# Side-chain substitutions in a minibinder for a Paenibacillus flagellar protein

The target was a flagellar protein from the bacterium Paenibacillus, or possibly one domain of it. Its binding site combined a patch of loop residues with a helical face bearing both hydrophobic and charged side chains.

Target sequence: MIVKDLSRREEVPNMTMLKVSNCPQCGKVYQNNLRNLCQECIRSYDGKLNACLDFLKYNRKATTQQLAGATGVPPQEVYAFIRENRLPLTGYPNLTYPCNSCSAPIRQHQLCVDCRVRIVSEINKMKEREVSLRELERGVGFQIRERLRR

Starting minibinder, 89 residues: SPYIRAMNLLLAAAQDGPEVSNDSLEWYVQELWFEMRRDGRSTRAQHREFLRRARAGVAEVRRVQPLDAEAHRALDRLERWIAREQARQ

Predicted complex (target, then binder):
């Protein structure tokens, strides 16, 4: 009988089952879940998304501005729905979201074509400069350094 | 933070298409990190945010781009570097 009592001490509740976090949207403490939000913010998110979908059901050609204005959903949250594919662009031809660099309206990717071309070009120029400097240091860098010391 | 913004745009370009080589991505992320540290105006919170976003952005490149073994190795080097820097924070 005494031995059975000792074995029950290992049944102390695991404190890791009480994992909580601060909600990234509102700061409220909540029990961890798969959505990573408190229940109030989950309901708010779902309600805003449903309002957007309900409006678009009868207004398929609405712009993002018209959608935000009609539903009262902030434009930034509408953009997030579009990027998350919660408002599928194949069904709604006039929805757009802003390029991450210049804010031009786009319907795919994170950057407009012009910004992507510019950024890729800048990156490649920097790599070419680094390679050139490394080749000088590896090759005849001793002779080059002597000339610069004059 | 202009360094975090620049890194996010770099990662966005790498995620949008294959024209940014993975060696260029590795080099530029590291250069932005060291420039941010040398500037002396960045906070510890911004340092942690930079590394957090860099790690997430590299994982996204791996998820969305068709990568060969050499590209995977380049991303592995960058991810290991990020993890080492995170441990130092």
């Amino acid at each position: 009988m005494i031995v059975k009592d000792l074995s029950r001490r290992e049944e102390v509740p695991n404190m890791t089952m009480l994992k909580v976090s601060n909600c990234p949207q509102c700061g409220k403490v909540y029990q961890n879940n798969l959505r990573n939000l408190c229940q109030e913010c989950i309901r708010s998110y779902d309600g805003k998304l449903n309002a957007c979908l309900d409006f678009l059901k009868y207004n398929r050609k609405a712009t993002t501005q018209q959608l935000a204005g009609a539903t009262g959903v902030p434009p930034q949250e509408v953009y997030a729905f579009i990027r998350e594919n919660r408002l599928p662009l194949t069904g709604y031809p006039n929805l757009t979201y802003p390029c991450n660099s210049c804010s031009a309206p786009i319907r795919q990717h994170q950057l407009c074509v012009d910004c992507r071309v510019r950024i890729v070009s800048e990156i490649n120029k920097m790599k070419e400069r680094e390679v050139s400097l490394r080749e000088l240091e590896r090759g005849v860098g001793f002779q080059i350094r002597e000339r610069l010391r004059r | 933070s202009p360094y975090i913004r620049a890194m996010n745009l770099l990662l966005a370009a790498a995620q949008d298409g294959p024209e940014v080589s993975n060696d260029s991505l590795e080099w530029y992320v590291q250069e932005l990190w060291f420039e941010m540290r040398r500037d002396g105006r960045s906070t510890r919170a911004q340092h942690r945010e930079f590394l957090r976003r860099a790690r997430a952005g590299v994982a996204e490149v791996r998820r969305v781009q068709p990568l060969d073994a050499e590209a995977h190795r380049a991303l592995d080097r960058l991810e290991r570097w990020i993890a080492r820097e995170q441990a130092r924070q």

All structures and binding changes described here came from computational prediction, and none was measured in the lab.

In the starting model, the binder's first helix laid L9, A12, Q15 and D16 against the target's loop residues N100, S101, H109, Q110 and L111. Binder L10, the loop residues E19 and V20, and the second helix's W27 and Y28 met the helical face, from target R116 to E130. Each round made substitutions in the parent sequence, meaning the best design up to that point, and was judged against it.

## Round 1: F to R at position 34

With F to R at position 34, predicted engagement with the target intensified, and the variant became the parent sequence. Neither side chain made a lasting target contact from this spot on the second helix. The binder shifted and its W27 left target E130, but the contacts did not explain the gain.

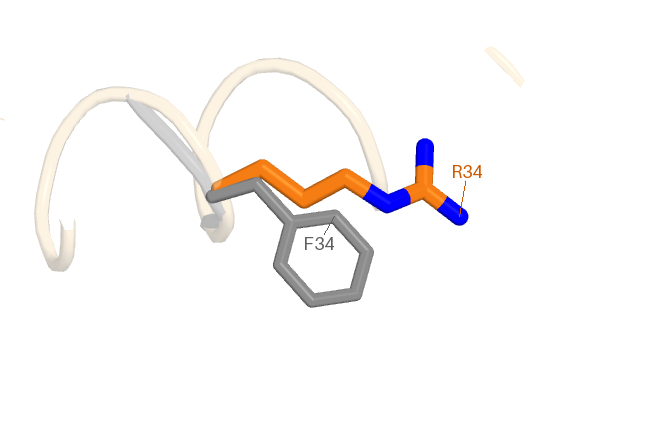
F to R at position 34, with the old side chain gray and the new one orange; target residues, blue in these close-ups, are too distant to appear here. These views use one predicted model apiece and draw its polar contacts as dashes; the text follows the consensus of the predictions, so the two can differ.

## Round 2: D to Y at position 16

The predicted outcome of D to Y at position 16 was a greatly destabilized complex. The aspartate had rested against target H109, Q110 and R116 and hydrogen-bonded to the backbone of Q110 and L111. The variant could not be placed reliably on the target. A compact carboxylate suits backbone NH groups, and a bulky aromatic ring probably could not reproduce that fit.

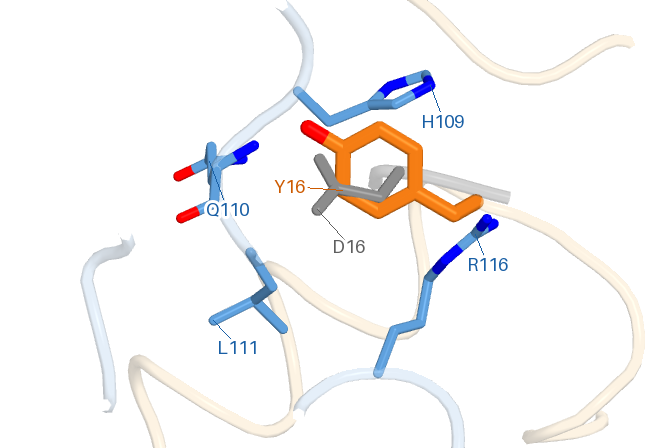
D to Y at position 16, beside target H109, Q110, L111 and R116.

## Round 3: Y to I at position 28

When Y to I at position 28 was modeled, the complex was destabilized. Isoleucine kept the contacts with target I123 and M126 but lost the tyrosine's packing and backbone hydrogen bond with G141. The binder shifted, bringing its L9 to target I119 and its W27 to target E130, which apparently did not make up for the shorter side chain.

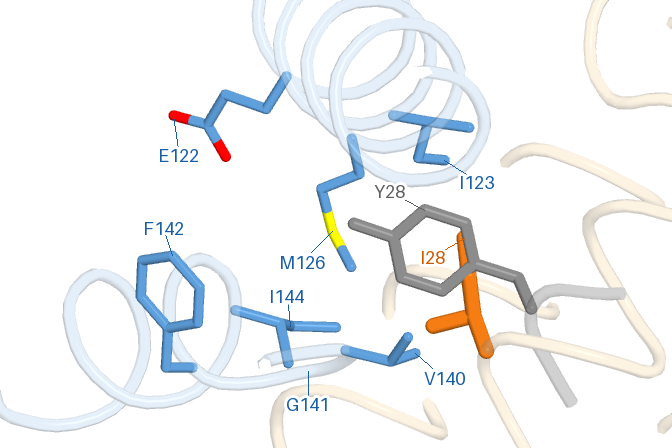
Y to I at position 28, among target residues including I123, M126 and G141.

## Round 4: V to I at position 20 and Y to N at position 28

Relative to the parent sequence, V to I at position 20 with Y to N at position 28 sharply weakened the predicted association. Both original residues had touched target I123, and the variant had no dependable docked structure. Small, polar asparagine seemed a poor cover for that hydrophobic surface, though the larger loop residue may also have contributed.

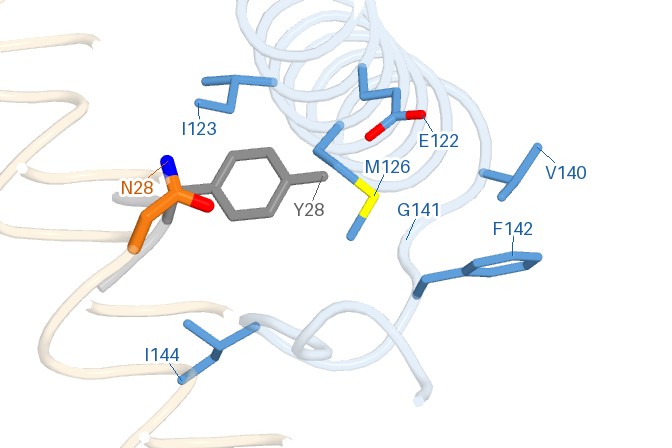
Y to N at position 28, with nearby target residues including I123, M126 and G141.

## Round 5: A to I at position 12 and E to N at position 35

A to I at position 12 with E to N at position 35 was predicted to make a worse binder. Isoleucine touched target Q110 and L111 as alanine had, while asparagine grazed M126 where glutamate had made no lasting contact.

The binder also moved. Its W27 and Y28 gained contacts with target E130 and K127, respectively, but L9 left target N100, E19 left target V120, and E31 approached the like-charged target E130. Either substitution could have caused that rearrangement.

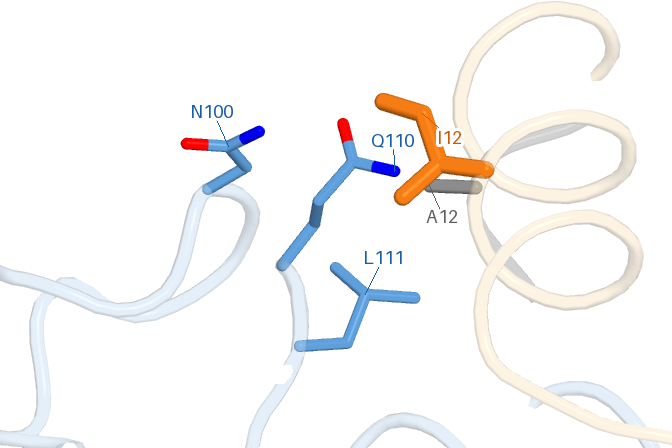
A to I at position 12, facing target N100, Q110 and L111.

## Round 6: L to V at position 9

With L to V at position 9, predicted engagement faded badly. Leucine had reached from the first helix to target N100 and S101, and with valine no convincing arrangement emerged. Valine is also hydrophobic, but it is shorter and less comfortable in a helix, so leucine's particular shape probably mattered.

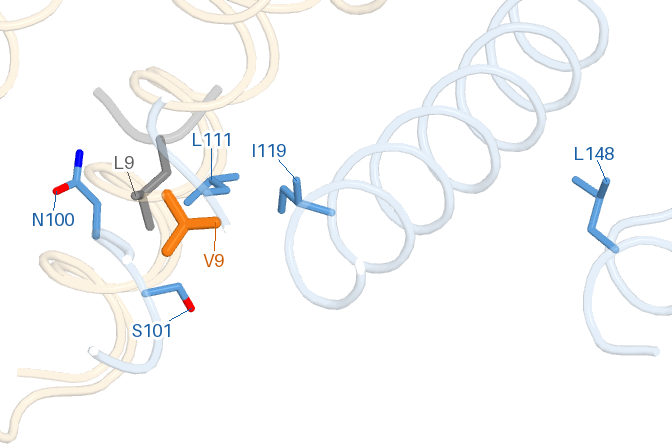
L to V at position 9, near target N100, S101, L111 and I119.

## Round 7: A to Q at position 12 and Q to R at position 15

The computed outcome of A to Q at position 12 with Q to R at position 15 was a far less stable complex. In the parent sequence, A12 had sat against target Q110 and L111, and Q15 had hydrogen-bonded to Q110. The variant's placement was uncertain. The longer side chains may have crowded that loop, but their effects could not be separated.

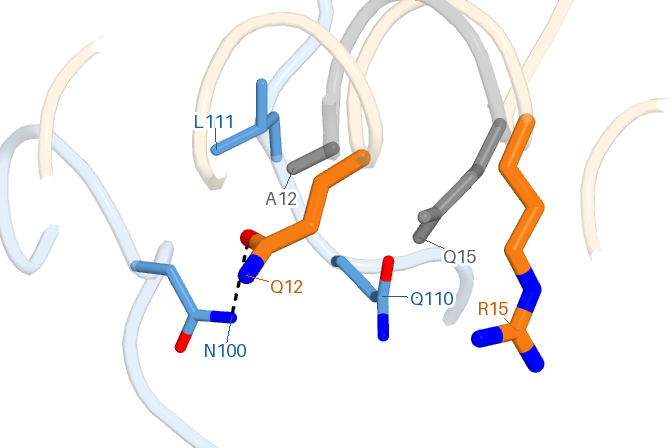
A to Q at position 12 and Q to R at position 15, with target N100, Q110 and L111.

## Round 8: L to F at position 10 and S to T at position 24

When L to F at position 10 and S to T at position 24 were modeled together, the complex was greatly stabilized, and both entered the parent sequence. Phenylalanine kept leucine's contact with target I123 while offering a broader hydrophobic face. On the second helix, serine had only brushed target I123 and K127, whereas threonine lay against K127 and hydrogen-bonded to it. With both a methyl and a hydroxyl, threonine can complement lysine's hydrocarbon stem and polar tip.

As the binder resettled, its W27 gained target K127 and E130, and its V20 moved from target I123 to V120. Binder R5 lost its hydrogen bond to the backbone of target S101, and E19 left target V120. Neither substitution was tested alone, so the credit belonged to the pair.

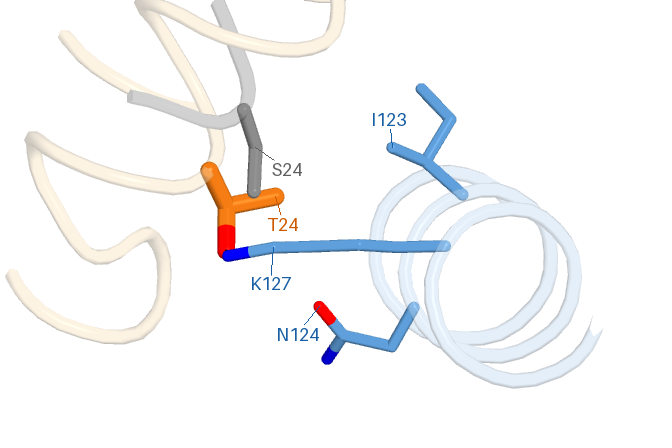
S to T at position 24, beside target I123, N124 and K127.

## Round 9: A to I at position 13 and W to Q at position 27

Compared with the new parent sequence, A to I at position 13 with W to Q at position 27 greatly weakened the predicted association. Alanine had lightly touched target L111, R116 and V120, while tryptophan had spanned M126, K127 and E130. No trustworthy docked structure remained. Crowding at the first position and loss of a broad ring at the second were both plausible causes.

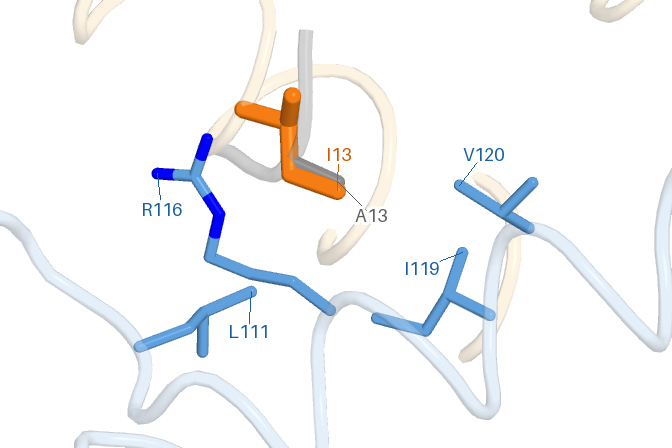
A to I at position 13, among target L111, R116, I119 and V120.

## Round 10: A to D at position 13 and Q to H at position 15

A to D at position 13 with Q to H at position 15 gave what was expected to be a much worse binder. Its position on the target was unresolved. Aspartate may have put a charge too near the hydrophobic target L111 and V120, or histidine may have failed to replace glutamine's hydrogen bond to Q110.

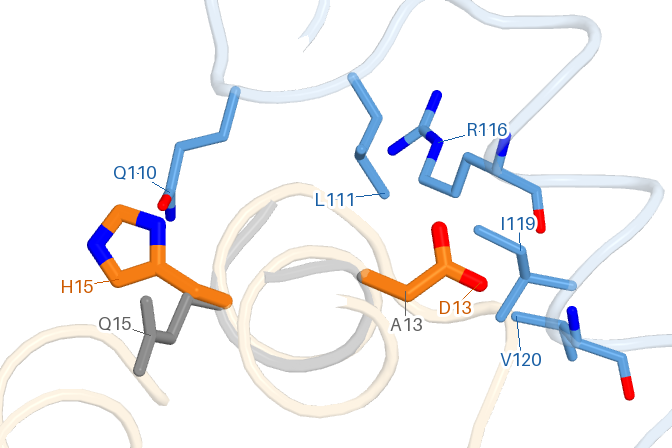
A to D at position 13 and Q to H at position 15, with target Q110, L111, R116, I119 and V120.

## Round 11: A to R at position 12

With A to R at position 12, modeled engagement fell steeply. Alanine's methyl group had tucked against target Q110 and L111, and the arginine variant found no reliable fit. Made alone, this substitution suggested that the spot was ill suited to a long, charged side chain.

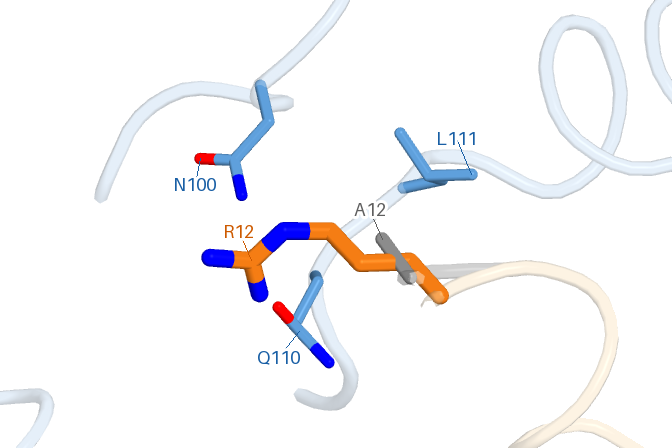
A to R at position 12, next to target N100, Q110 and L111.

## Round 12: A to H at position 12

The predicted result of A to H at position 12 was a less stable complex. Histidine kept the contacts with target Q110 and L111 and added packing and a hydrogen bond with N100. Those contacts alone did not explain the decline, but every larger residue tried here had appeared in a poorer variant, consistent with limited room.

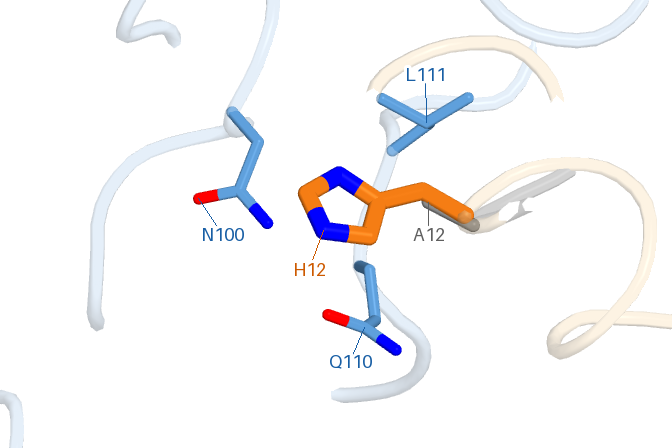
A to H at position 12, with target N100, Q110 and L111.

## Round 13: Y to I at position 28

When Y to I at position 28 was modeled in the updated parent sequence, the complex was strongly destabilized. Tyrosine had touched target I123 and M126, while isoleucine reached only I123. Binder F10 gained target I119, E19 regained V120, and V20 slipped from V120 to I123, while Q15 lost its hydrogen bond to target Q110. As in round 3, isoleucine seemed to lack the ring's reach.

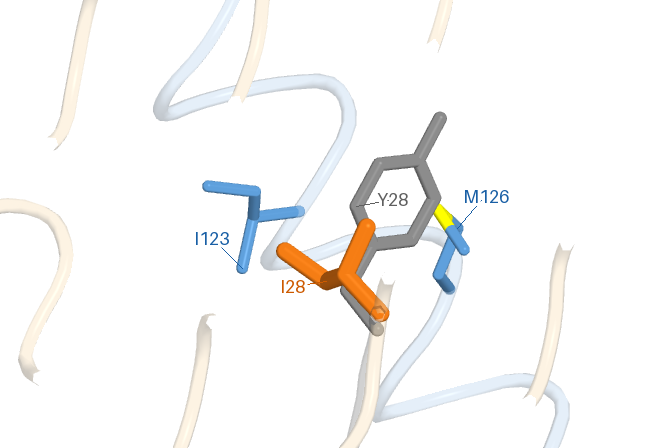
Y to I at position 28, facing target I123 and M126.

## Round 14: Q to L at position 15 and D to E at position 23

Relative to the parent sequence, Q to L at position 15 with D to E at position 23 markedly weakened the computed association. Leucine only skimmed target Q110, where glutamine had made a hydrogen bond. Either acid at position 23 just grazed target K127, and binder D16 gained contact with target R116. The missing hydrogen bond was the likelier cause, although the pairing left that unproven.

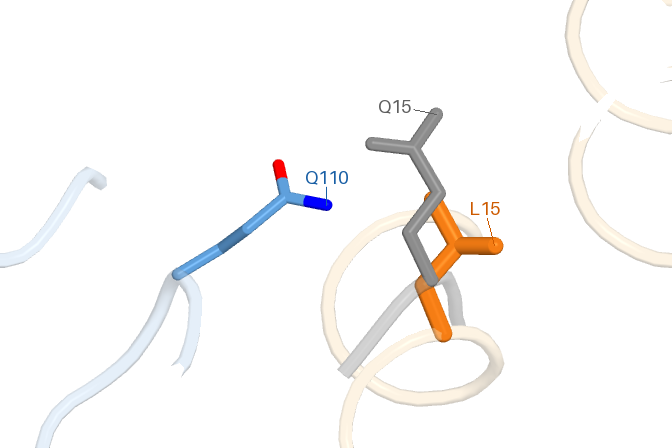
Q to L at position 15, beside target Q110.

## Round 15: Y to W at position 28

Y to W at position 28 was predicted to make a far worse binder. Tyrosine had lain against target I123 and M126, but the tryptophan variant could not be docked with any certainty. Since smaller replacements had also fared poorly, the position appeared to favor tyrosine's size and shape.

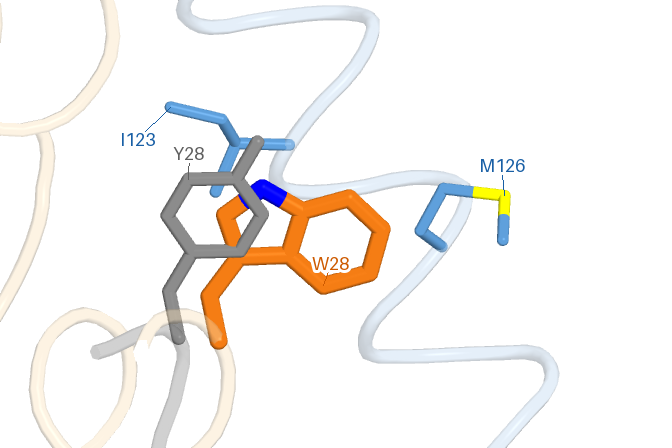
Y to W at position 28, with target I123 and M126.

## Round 16: V to L at position 20 and W to Q at position 27

With V to L at position 20 and W to Q at position 27, predicted engagement dropped sharply. Valine had touched target V120 and tryptophan had covered M126, K127 and E130, but the variant's contacts could not be established. Sharing a substitution with round 9 cast suspicion on the lost tryptophan, though neither round isolated it.

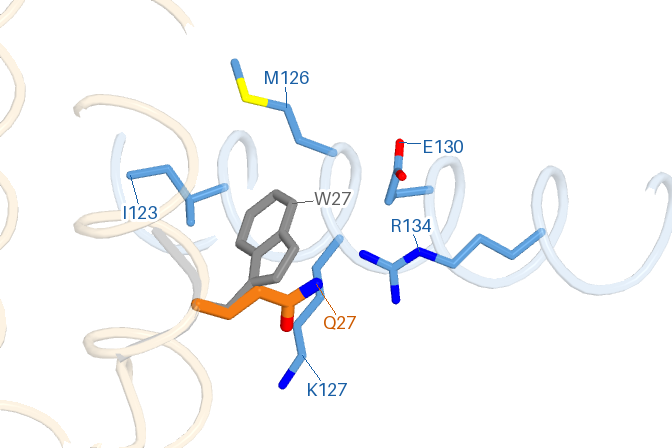
W to Q at position 27, near target I123, M126, K127, E130 and R134.

## Round 17: D to S at position 16

The modeled outcome of D to S at position 16 was a large loss of complex stability. Serine touched target H109 and R116 but lost aspartate's packing against Q110 and its hydrogen bonds to the backbone of Q110 and L111. With both a small and a large replacement faring badly, the carboxylate's hold on that backbone looked important.

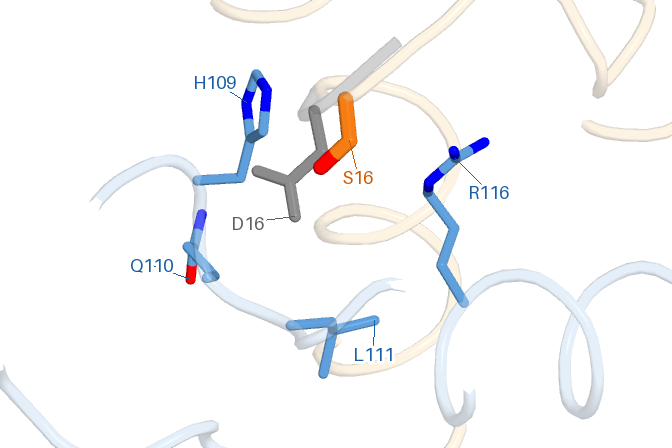
D to S at position 16, among target H109, Q110, L111 and R116.

## Round 18: L to Y at position 9

When L to Y at position 9 was modeled, the complex was severely destabilized. Leucine's fit against target N100 and S101 gave way to an uncertain placement of the binder. Tyrosine was perhaps too bulky for a space that valine had been too short to fill.

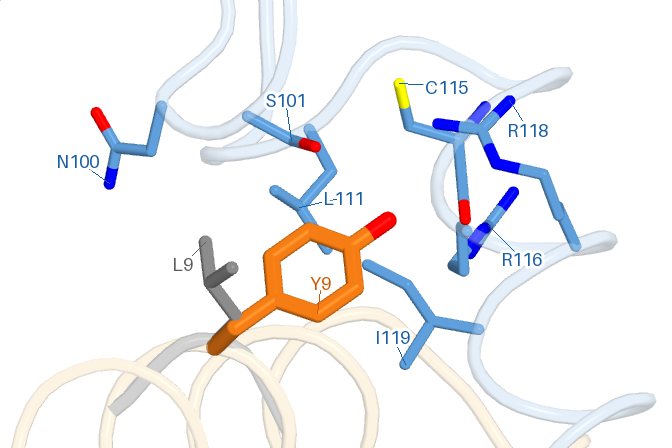
L to Y at position 9, with target residues including N100, S101, L111 and I119.

## Round 19: E to R at position 31

Relative to the parent sequence, E to R at position 31 strengthened the predicted association, and the substitution was kept. Glutamate had made no consistent target contact from the second helix. Arginine lay against target M126 and formed a salt bridge with E130, suggesting that both its length and its positive charge suited this end of the site.

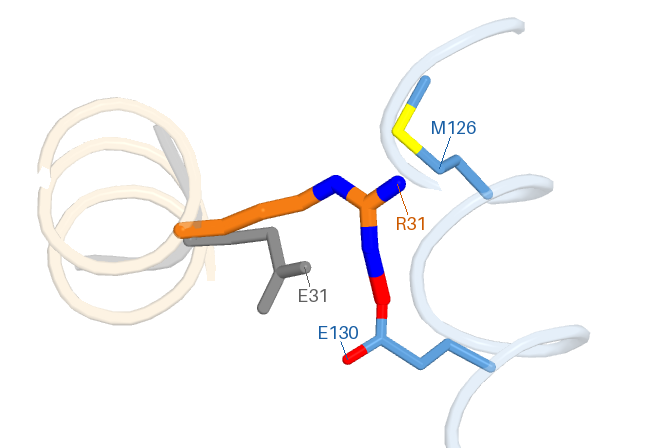
E to R at position 31, beside target M126 and E130.

## What this target wants from a binder

The best design came from round 19 and was predicted to bind far better than the start, in a confidently modeled complex. It carried L to F at position 10, S to T at position 24, E to R at position 31 and F to R at position 34.

Final sequence: SPYIRAMNLFLAAAQDGPEVSNDTLEWYVQRLWREMRRDGRSTRAQHREFLRRARAGVAEVRRVQPLDAEAHRALDRLERWIAREQARQ

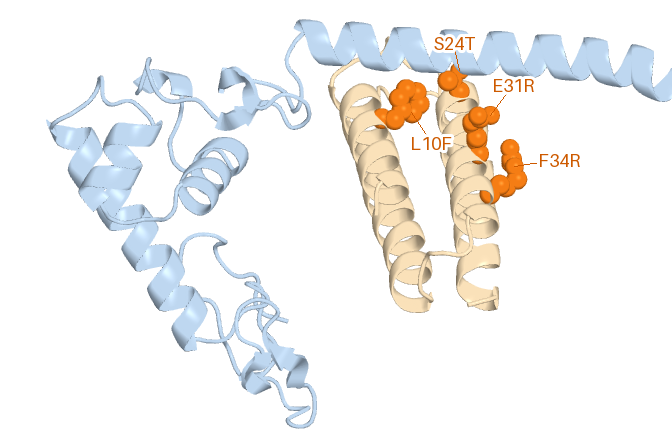
The whole final complex, with the target pale blue, the binder pale orange and the side chains that differ from the start as orange spheres.

At the target's loops, the predictions favored a close fit from the binder's first helix: leucine at position 9 against N100 and S101, a small alanine at 12 against Q110 and L111, and aspartate at 16 to hydrogen-bond with their backbone. Alanine at 13 and a hydrogen-bonding glutamine at 15 also seemed preferred, though they were changed only in pairs.

Along the target's helical face, they favored hydrophobic cover bordered by polar partners. Binder Y28 sat on I123, and R31 paired with E130. Paired substitutions supported binder F10 on I123, V20 on V120, T24 at K127, and W27 across M126, K127 and E130. Binder E19 formed a salt bridge with target R116 but was never varied. Arginine was preferred to phenylalanine at position 34 for unclear reasons, and it ended up near the like-charged target R134.

The predictions argued against adding bulk at position 12, resizing the side chains at 9 or 28, and removing the carboxylate at 16. At those positions, preserving shape and existing hydrogen bonds appeared to matter more than picking up extra contacts.